The target is a polymerase nucleotidyl transferase domain-containing protein from the Patescibacteria group.

Target sequence: MIHMKMSINQDLLEIVCNKQNISYIGLFGSQARGDAHPDSDVDVLVDFEQTKSYFELARVQEALEKVFDKKVDLVLRNKIKSTLKHYIFNDLTTLYEKR

Starting minibinder: MKLNKRMARMVASWAPQMKSMLESFKRGELEPTTVKYAMELMVRDVRKEPELHRLLSSVLAKYKAYAEAGDRAGMERAMEDFIEVSEEAVRESN

Here is the predicted structure of the unmutated complex.
């Protein structure tokens, strides 16, 4: 299902997730469905162990854009609009989950 | 405009964060792109309040234009404008 045309460095992803205290990151949207074009953003759902300030979230955004080598659209699990839950969770593909 | 209580508390909490970022930016300790990402996230979080969203989106657009031009003083002024708009919106909601 997922055909990741972009390069994903799994080791780097895990380093970023540990450093930034990311408890979960999943791919959704066009990248998860396999119908993304080269200019498509990477839609990710992220959950954290601790609340992040806007400054800390900006750092996470920057780090994830280096991991995916693409623009990232970061969605927080605790801020999902109820009307979007079906859309997000139907295509959700786990990239990292802290045990 | 008059923000609901939840949104007013949220906006009130980010003005000190932006002030702290402005101080770090003036010291050369904060990259313009980090500020841009923070402002984008803040603007996204007020999307349901159209008047505030419009005002802060305009400030963000000015910030981006100054960043593209390499105009640090302009970027600082846009950060100050962001703070002022945010603080005024909170005051109007009391």
């Amino acid at each position: 299902m997922i055909h990741m045309k972009m390069s994903i460095n799994q080791d780097l992803l895990e380093i970023v997730c540990n450093k930034q205290n990311i408890s979960y990151i999943g791919l959704f949207g066009s990248q998860a469905r396999g119908d993304a074009h080269p200019d498509s953003d990477v839609d990710v759902l992220v959950d954290f162990e601790q609340t992040k300030s806007y400054f800390e979230l900006a750092r996470v955004q920057e780090a994830l854009e280096k991991v995916f080598d693409k623009k990232v659209d970061l969605v927080l699990r605790n801020k999902i609009k109820s009307t979007l839950k079906h859309y997000i969770f139907n295509d959700l593909t786990t990239l990292y989950e802290k045990r | 405009m008059k923000l609901n209580k939840r949104m007013a508390r949220m906006v009130a909490s980010w003005a000190p964060q932006m002030k702290s970022m402005l101080e770090s930016f003036k010291r050369g300790e904060l990259e313009p792109t980090t500020v841009k990402y923070a402002m984008e996230l803040m603007v996204r979080d007020v999307r349901k309040e159209p008047e505030l969203h419009r005002l802060l989106s305009s400030v963000l657009a000015k910030y981006k234009a100054y960043a593209e031009a390499g105009d640090r003083a302009g970027m600082e002024r846009a950060m100050e404008d962001f703070i002022e708009v945010s603080e005024e919106a909170v005051r109007e909601s009391n």

All structures and binding effects here are computed, not measured, and may be mistaken.

## Variant 1: Q17H

Q17, on the binder's first helix, hydrogen-bonds to the backbone of target Y54. Is Q17H a gain, a loss or neutral for binding?

Prediction: A loss.

No reliable bound structure emerges. Histidine can form hydrogen bonds, but its shorter, stiffer side chain may not reach the same backbone spot.

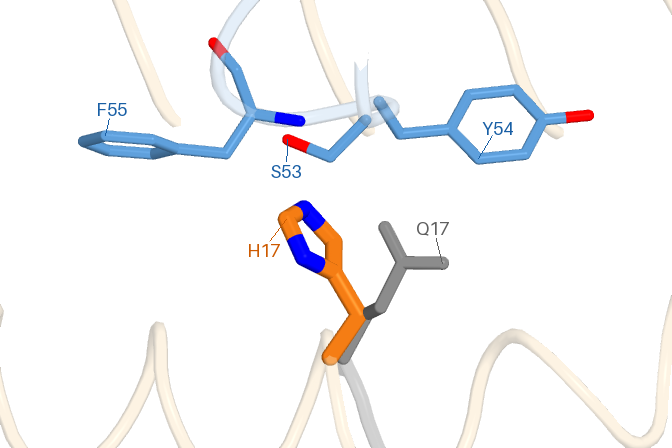
Q17H near target S53, Y54 and F55, with the old side chain gray, the new one orange and target residues blue. Only one of the repeated predictions is pictured each time, with dashes for its possible hydrogen bonds; the text counts only contacts that most of the models share.

## Variant 2: R44M

On the binder's second helix, R44 forms a salt bridge with target D73 and a hydrogen bond to the backbone of target L74. Does R44M leave binding unchanged?

Prediction: No, binding goes down.

The modelled complex becomes uncertain. Methionine is long but has neither arginine's charge nor its hydrogen-bond donors, so both links are presumably lost.

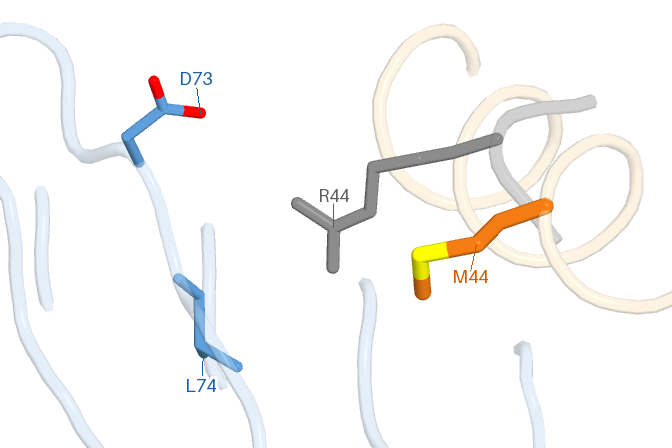
R44M beside target D73 and L74.

## Variant 3: Q17T

Q17T puts threonine in place of the binder glutamine that bonds to the backbone of target Y54. Does binding get worse or better?

Prediction: Worse, most likely.

The binder cannot be placed with confidence. Threonine is polar too, but probably too short to span the gap.

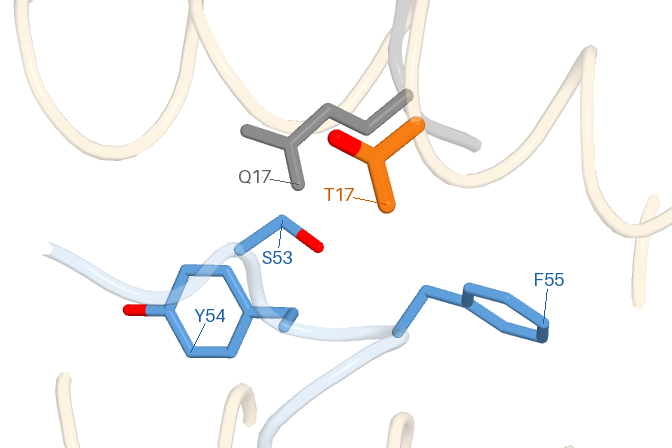
Q17T with target S53, Y54 and F55.

## Variant 4: Y37F

Binder Y37, in helix 2, lies against target A58, Q61, E62 and E65, and hydrogen-bonds to E65. True or false: the Y37F variant binds less tightly than the parent sequence?

Prediction: False; binding is roughly equal.

F37 loses the hydrogen bond but keeps the same neighbors, suggesting that the ring matters more than its hydroxyl. The parent sequence keeps Y37.

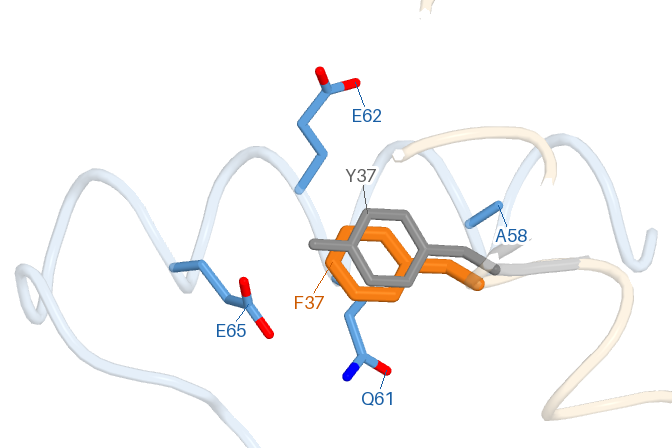
Y37F against target A58, Q61, E62 and E65.

## Variant 5: A38L

A38, in the binder's helix 2, only grazes target Y54 and A58. Would A38L improve, impair or maintain binding?

Prediction: It likely impairs binding.

There is no dependable structure to inspect. Light contact need not mean spare room, and leucine may wedge the two surfaces apart.

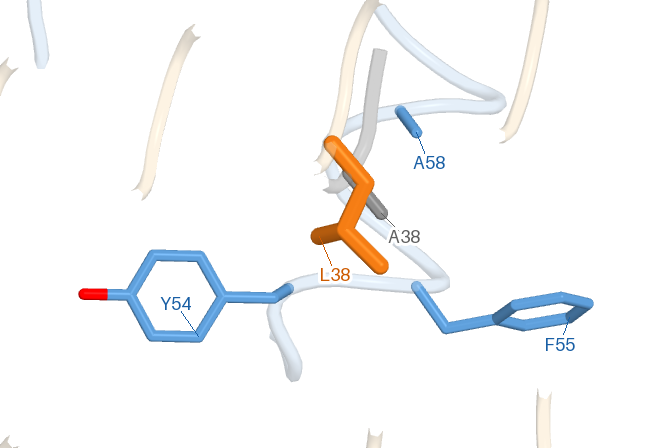
A38L near target Y54, F55 and A58.

## Variant 6: T33S

Binder T33, also in helix 2, just brushes target E62. Which tag fits T33S: better, worse or tie?

Prediction: Tie.

S33 forms a hydrogen bond to target E62, which may be worth little more than the bonds to water it replaces. The edit is not kept.

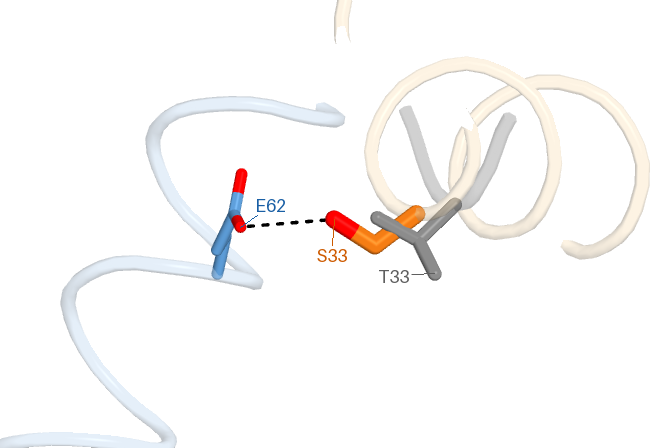
T33S beside target E62.

## Variant 7: M42Y

M42, in the binder's helix 2, rests against target Y54. Does M42Y count as a gain, a loss or neutral?

Prediction: A loss.

The new contacts cannot be read with any certainty. A broad, rigid ring may not fit where flexible methionine does.

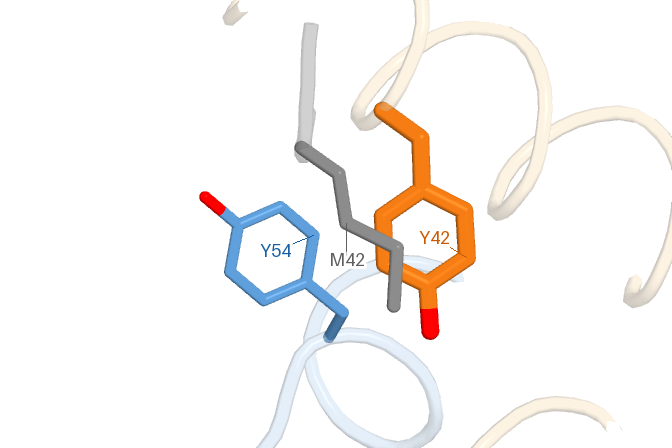
M42Y next to target Y54.

## Variant 8: Q17W

Tryptophan now replaces binder Q17, the hydrogen-bond partner of target Y54's backbone. Is binding unchanged by Q17W?

Prediction: No, it goes down.

No convincing arrangement of the complex appears. With histidine, threonine and tryptophan all falling short, this site seems to need glutamine's slim shape and polar tip.

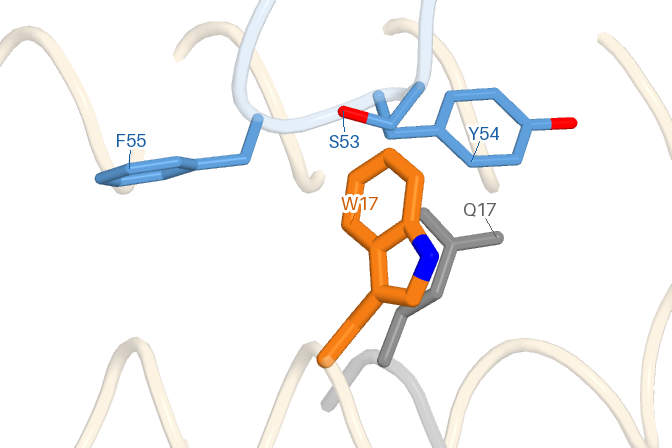
Q17W among target S53, Y54 and F55.

## Variant 9: L41F

Binder L41, in helix 2, makes hydrophobic contact with target Y54 and L57. Does binding get worse or better with L41F?

Prediction: Far better, most likely.

F41 keeps those partners and also reaches target L74, while binder Y37 stops packing against target E65. The larger ring probably fills a hydrophobic space that leucine leaves partly empty. L41F joins the parent sequence.

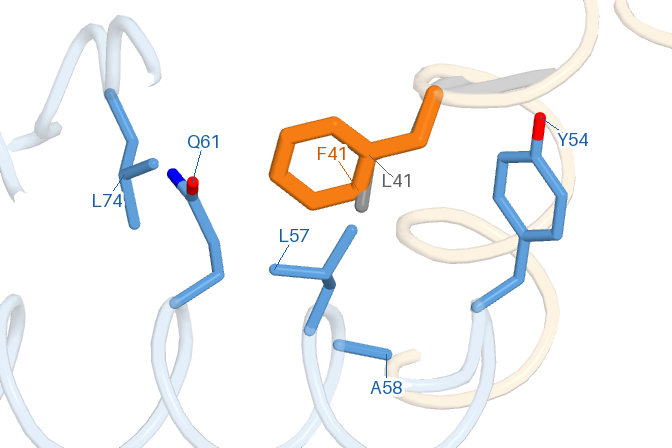
L41F with target Y54, L57, A58, Q61 and L74.

## Variant 10: Y37F

With F41 in place, binder Y37 touches target A58, Q61 and E62 and still hydrogen-bonds to E65. True or false: Y37F loosens binding relative to the new parent sequence?

Prediction: False; the two are roughly equal.

F37 preserves the packing, and the bond to target E65 again looks dispensable. Y37 stays.

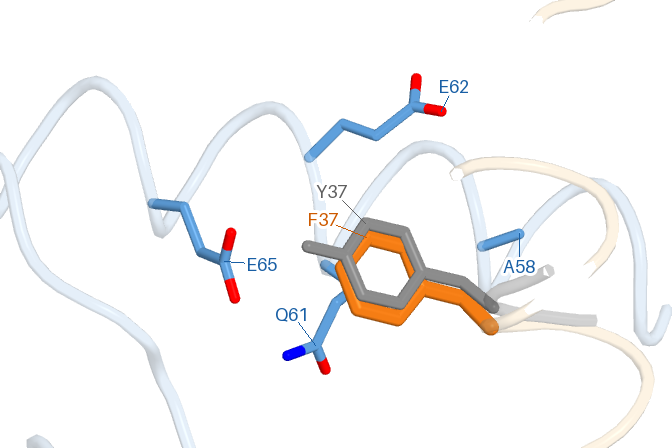
Y37F alongside target A58, Q61, E62 and E65.

## Variant 11: F41A

Binder F41 nestles among target Y54, L57 and L74. Would F41A improve, impair or maintain binding?

Prediction: It likely impairs binding severely.

The variant has no trustworthy docked position. Alanine's methyl group presumably leaves a cavity, consistent with phenylalanine outranking leucine by filling more space.

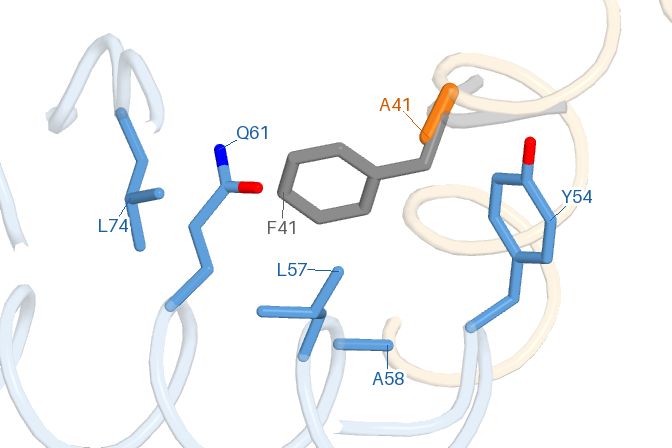
F41A with target Y54, L57, A58, Q61 and L74.

## Variant 12: D45W

D45, in the binder's helix 2, touches and hydrogen-bonds to target Y54 and forms a salt bridge with target K79. Is D45W better, worse or a tie?

Prediction: Far worse.

How this variant would sit on the target is unclear. Tryptophan removes the negative charge and adds considerable bulk, and either change could be responsible.

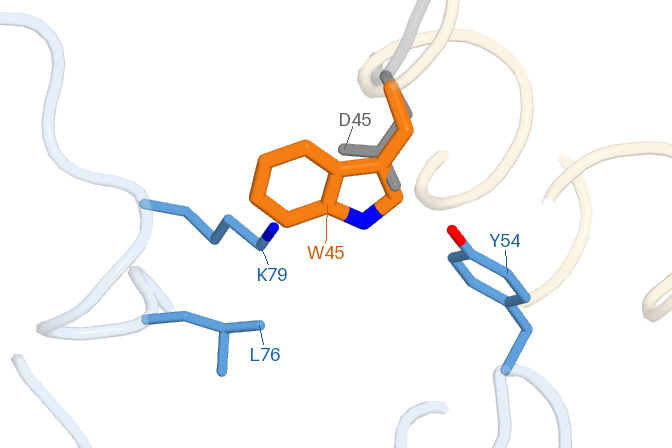
D45W near target Y54, L76 and K79.

## Variant 13: T34A

Binder T34, in helix 2, leans on target F55 and hydrogen-bonds to target E62 through both side chain and backbone. Is T34A a gain, a loss or neutral?

Prediction: A loss.

A34 retains only the backbone bond, though binder Y37 regains its packing against target E65. Threonine likely earns its place by serving a hydrophobic neighbor and a polar one at once.

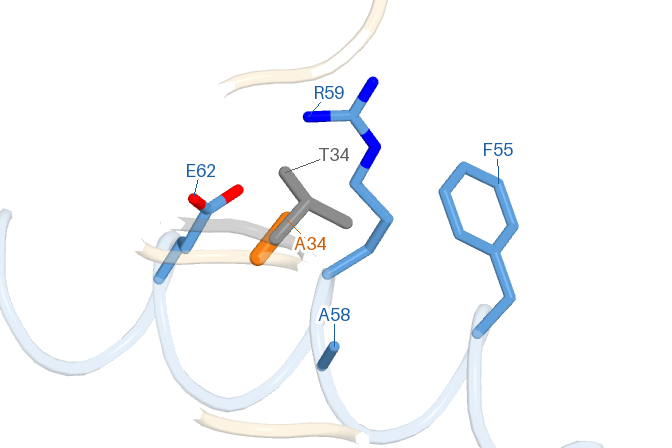
T34A with target F55, A58, R59 and E62.

## Variant 14: T33S

In the current parent sequence, binder T33 hydrogen-bonds to target E62. Does T33S leave binding unchanged?

Prediction: Yes, essentially unchanged.

Serine keeps that bond, and binder R47 comes into contact with target K81. Threonine's extra methyl group seems to matter little here, and the edit is not carried forward.

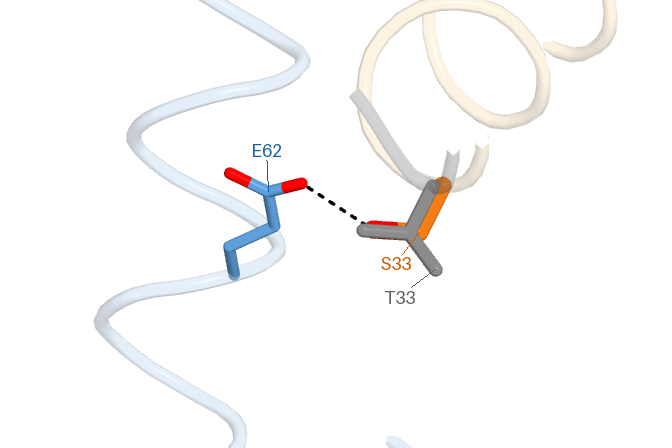
T33S next to target E62.

## Variant 15: R47E

R47, in a binder loop, sits close to target K81, which is also positively charged. Does R47E make binding worse or better?

Prediction: Better, most likely.

E47 forms a salt bridge with target K81. Reversing the charge plausibly helps twice, by removing a repulsion and adding an attraction. The parent sequence now carries L41F+R47E.

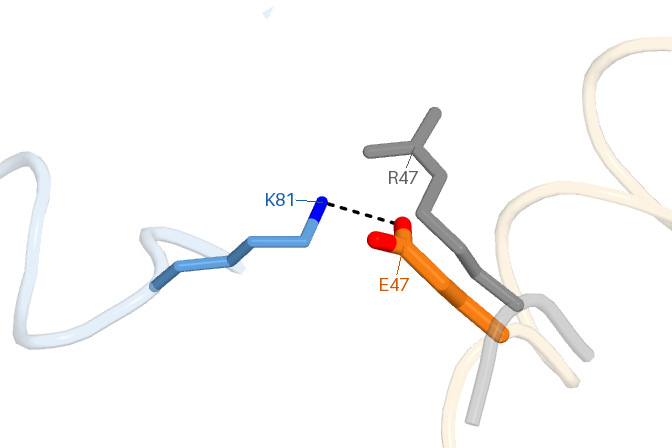
R47E beside target K81.

## Variant 16: M42V

M42V puts a smaller, branched side chain where binder M42 meets target Y54. True or false: this variant binds less tightly than the parent sequence?

Prediction: False; binding is about the same.

V42 still touches target Y54, although binder W14 loses a hydrogen bond to that residue. Given the tyrosine result, position 42 appears to accept modest hydrophobic groups more readily than a bulky ring. M42 stays.

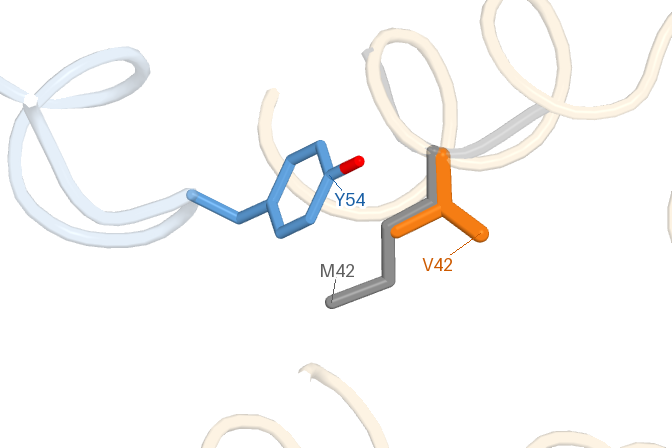
M42V against target Y54.

## Variant 17: Y37N

Binder Y37 covers target A58, Q61 and E62 and bonds to E65. Would Y37N improve, impair or maintain binding?

Prediction: It likely impairs binding, by a wide margin.

N37 reaches only target A58. Since phenylalanine is tolerated here, the loss probably comes from removing the ring's broad contact with the target helix.

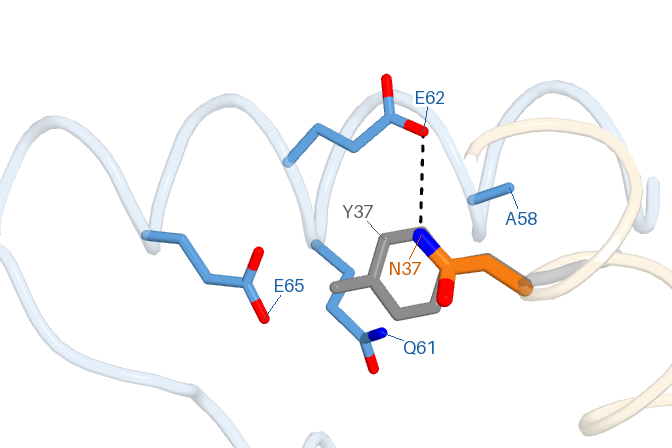
Y37N with target A58, Q61, E62 and E65.

## Variant 18: T34K

Binder T34 sits against target F55 while hydrogen-bonding to target E62. Should T34K be tagged better, worse or tie?

Prediction: Far worse.

K34 lies along target R59 and E62 and makes a salt bridge with E62, but the F55 contact and the earlier hydrogen bonds disappear. The bridge apparently cannot replace threonine's close fit, and the positive charge of target R59 may add a penalty.

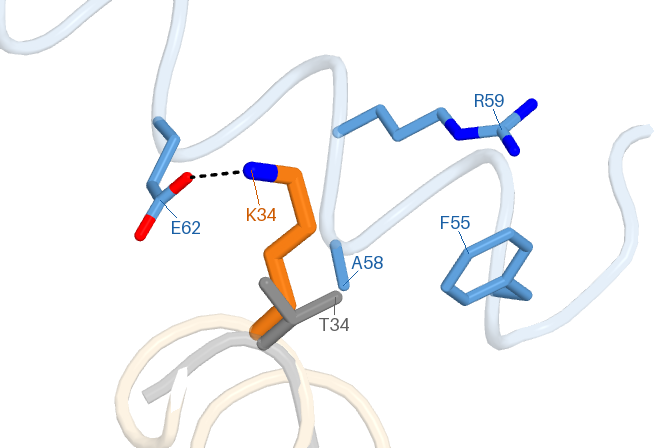
T34K among target F55, A58, R59 and E62.

## Variant 19: W14M

W14, in the binder's helix 1, presses against target Y54 and hydrogen-bonds to it. Is W14M a gain, a loss or neutral?

Prediction: A gain.

M14 keeps the contact without the hydrogen bond, and binder Q17 now packs against target Y54 too. The slimmer, more flexible methionine may let its neighbors settle closer to the target. The edit is kept.

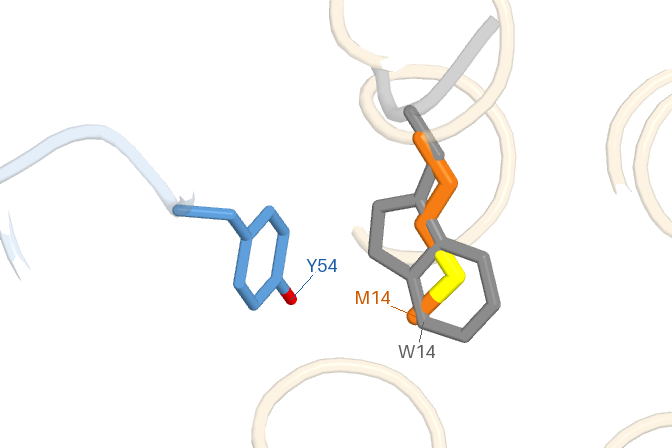
W14M beside target Y54.

## What the predictions favor

The best design overall is W14M+L41F+R47E. Its interface is modelled with confidence, and it is predicted to bind far better than the starting sequence.

Final sequence: MKLNKRMARMVASMAPQMKSMLESFKRGELEPTTVKYAMEFMVRDVEKEPELHRLLSSVLAKYKAYAEAGDRAGMERAMEDFIEVSEEAVRESN

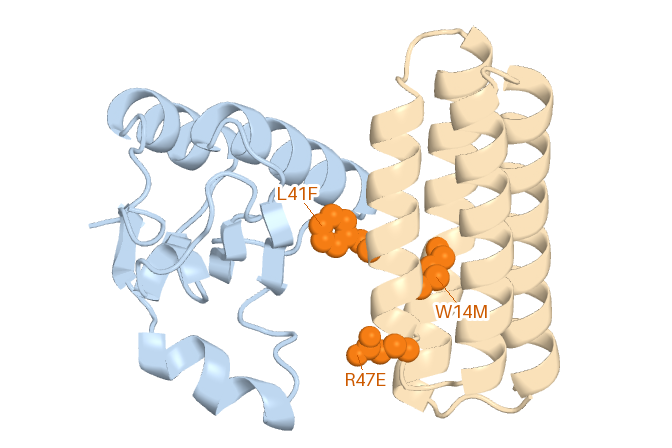
The whole final complex, with the target pale blue, the binder pale orange and the side chains of W14M+L41F+R47E as orange spheres.

The predictions favor a binder that closely surrounds target Y54, here with M14, Q17, A38, F41, M42 and D45. The largest gain comes from phenylalanine at binder position 41, which also reaches target L57, Q61 and L74. Around it, the binder does best with methionine over tryptophan at 14, glutamine at 17 to reach the target backbone, a small residue at 38, and methionine or valine at 42.

Along the same target helix, binder M21 and L30 touch target F55, though neither is varied here. Binder position 34 favors threonine, which links target F55 and E62. Position 37 favors an aromatic ring, with or without a hydroxyl, while 33 accepts threonine or serine.

The preferred charges complement the target's: binder R44 faces target D73, binder D45 faces target K79, and binder E47 faces target K81. The predictions argue against breaking those pairs, shrinking the binder's rings at 37 or 41, putting alanine or lysine at 34, or crowding target Y54 with bulkier side chains at binder positions 17, 38, 42 or 45.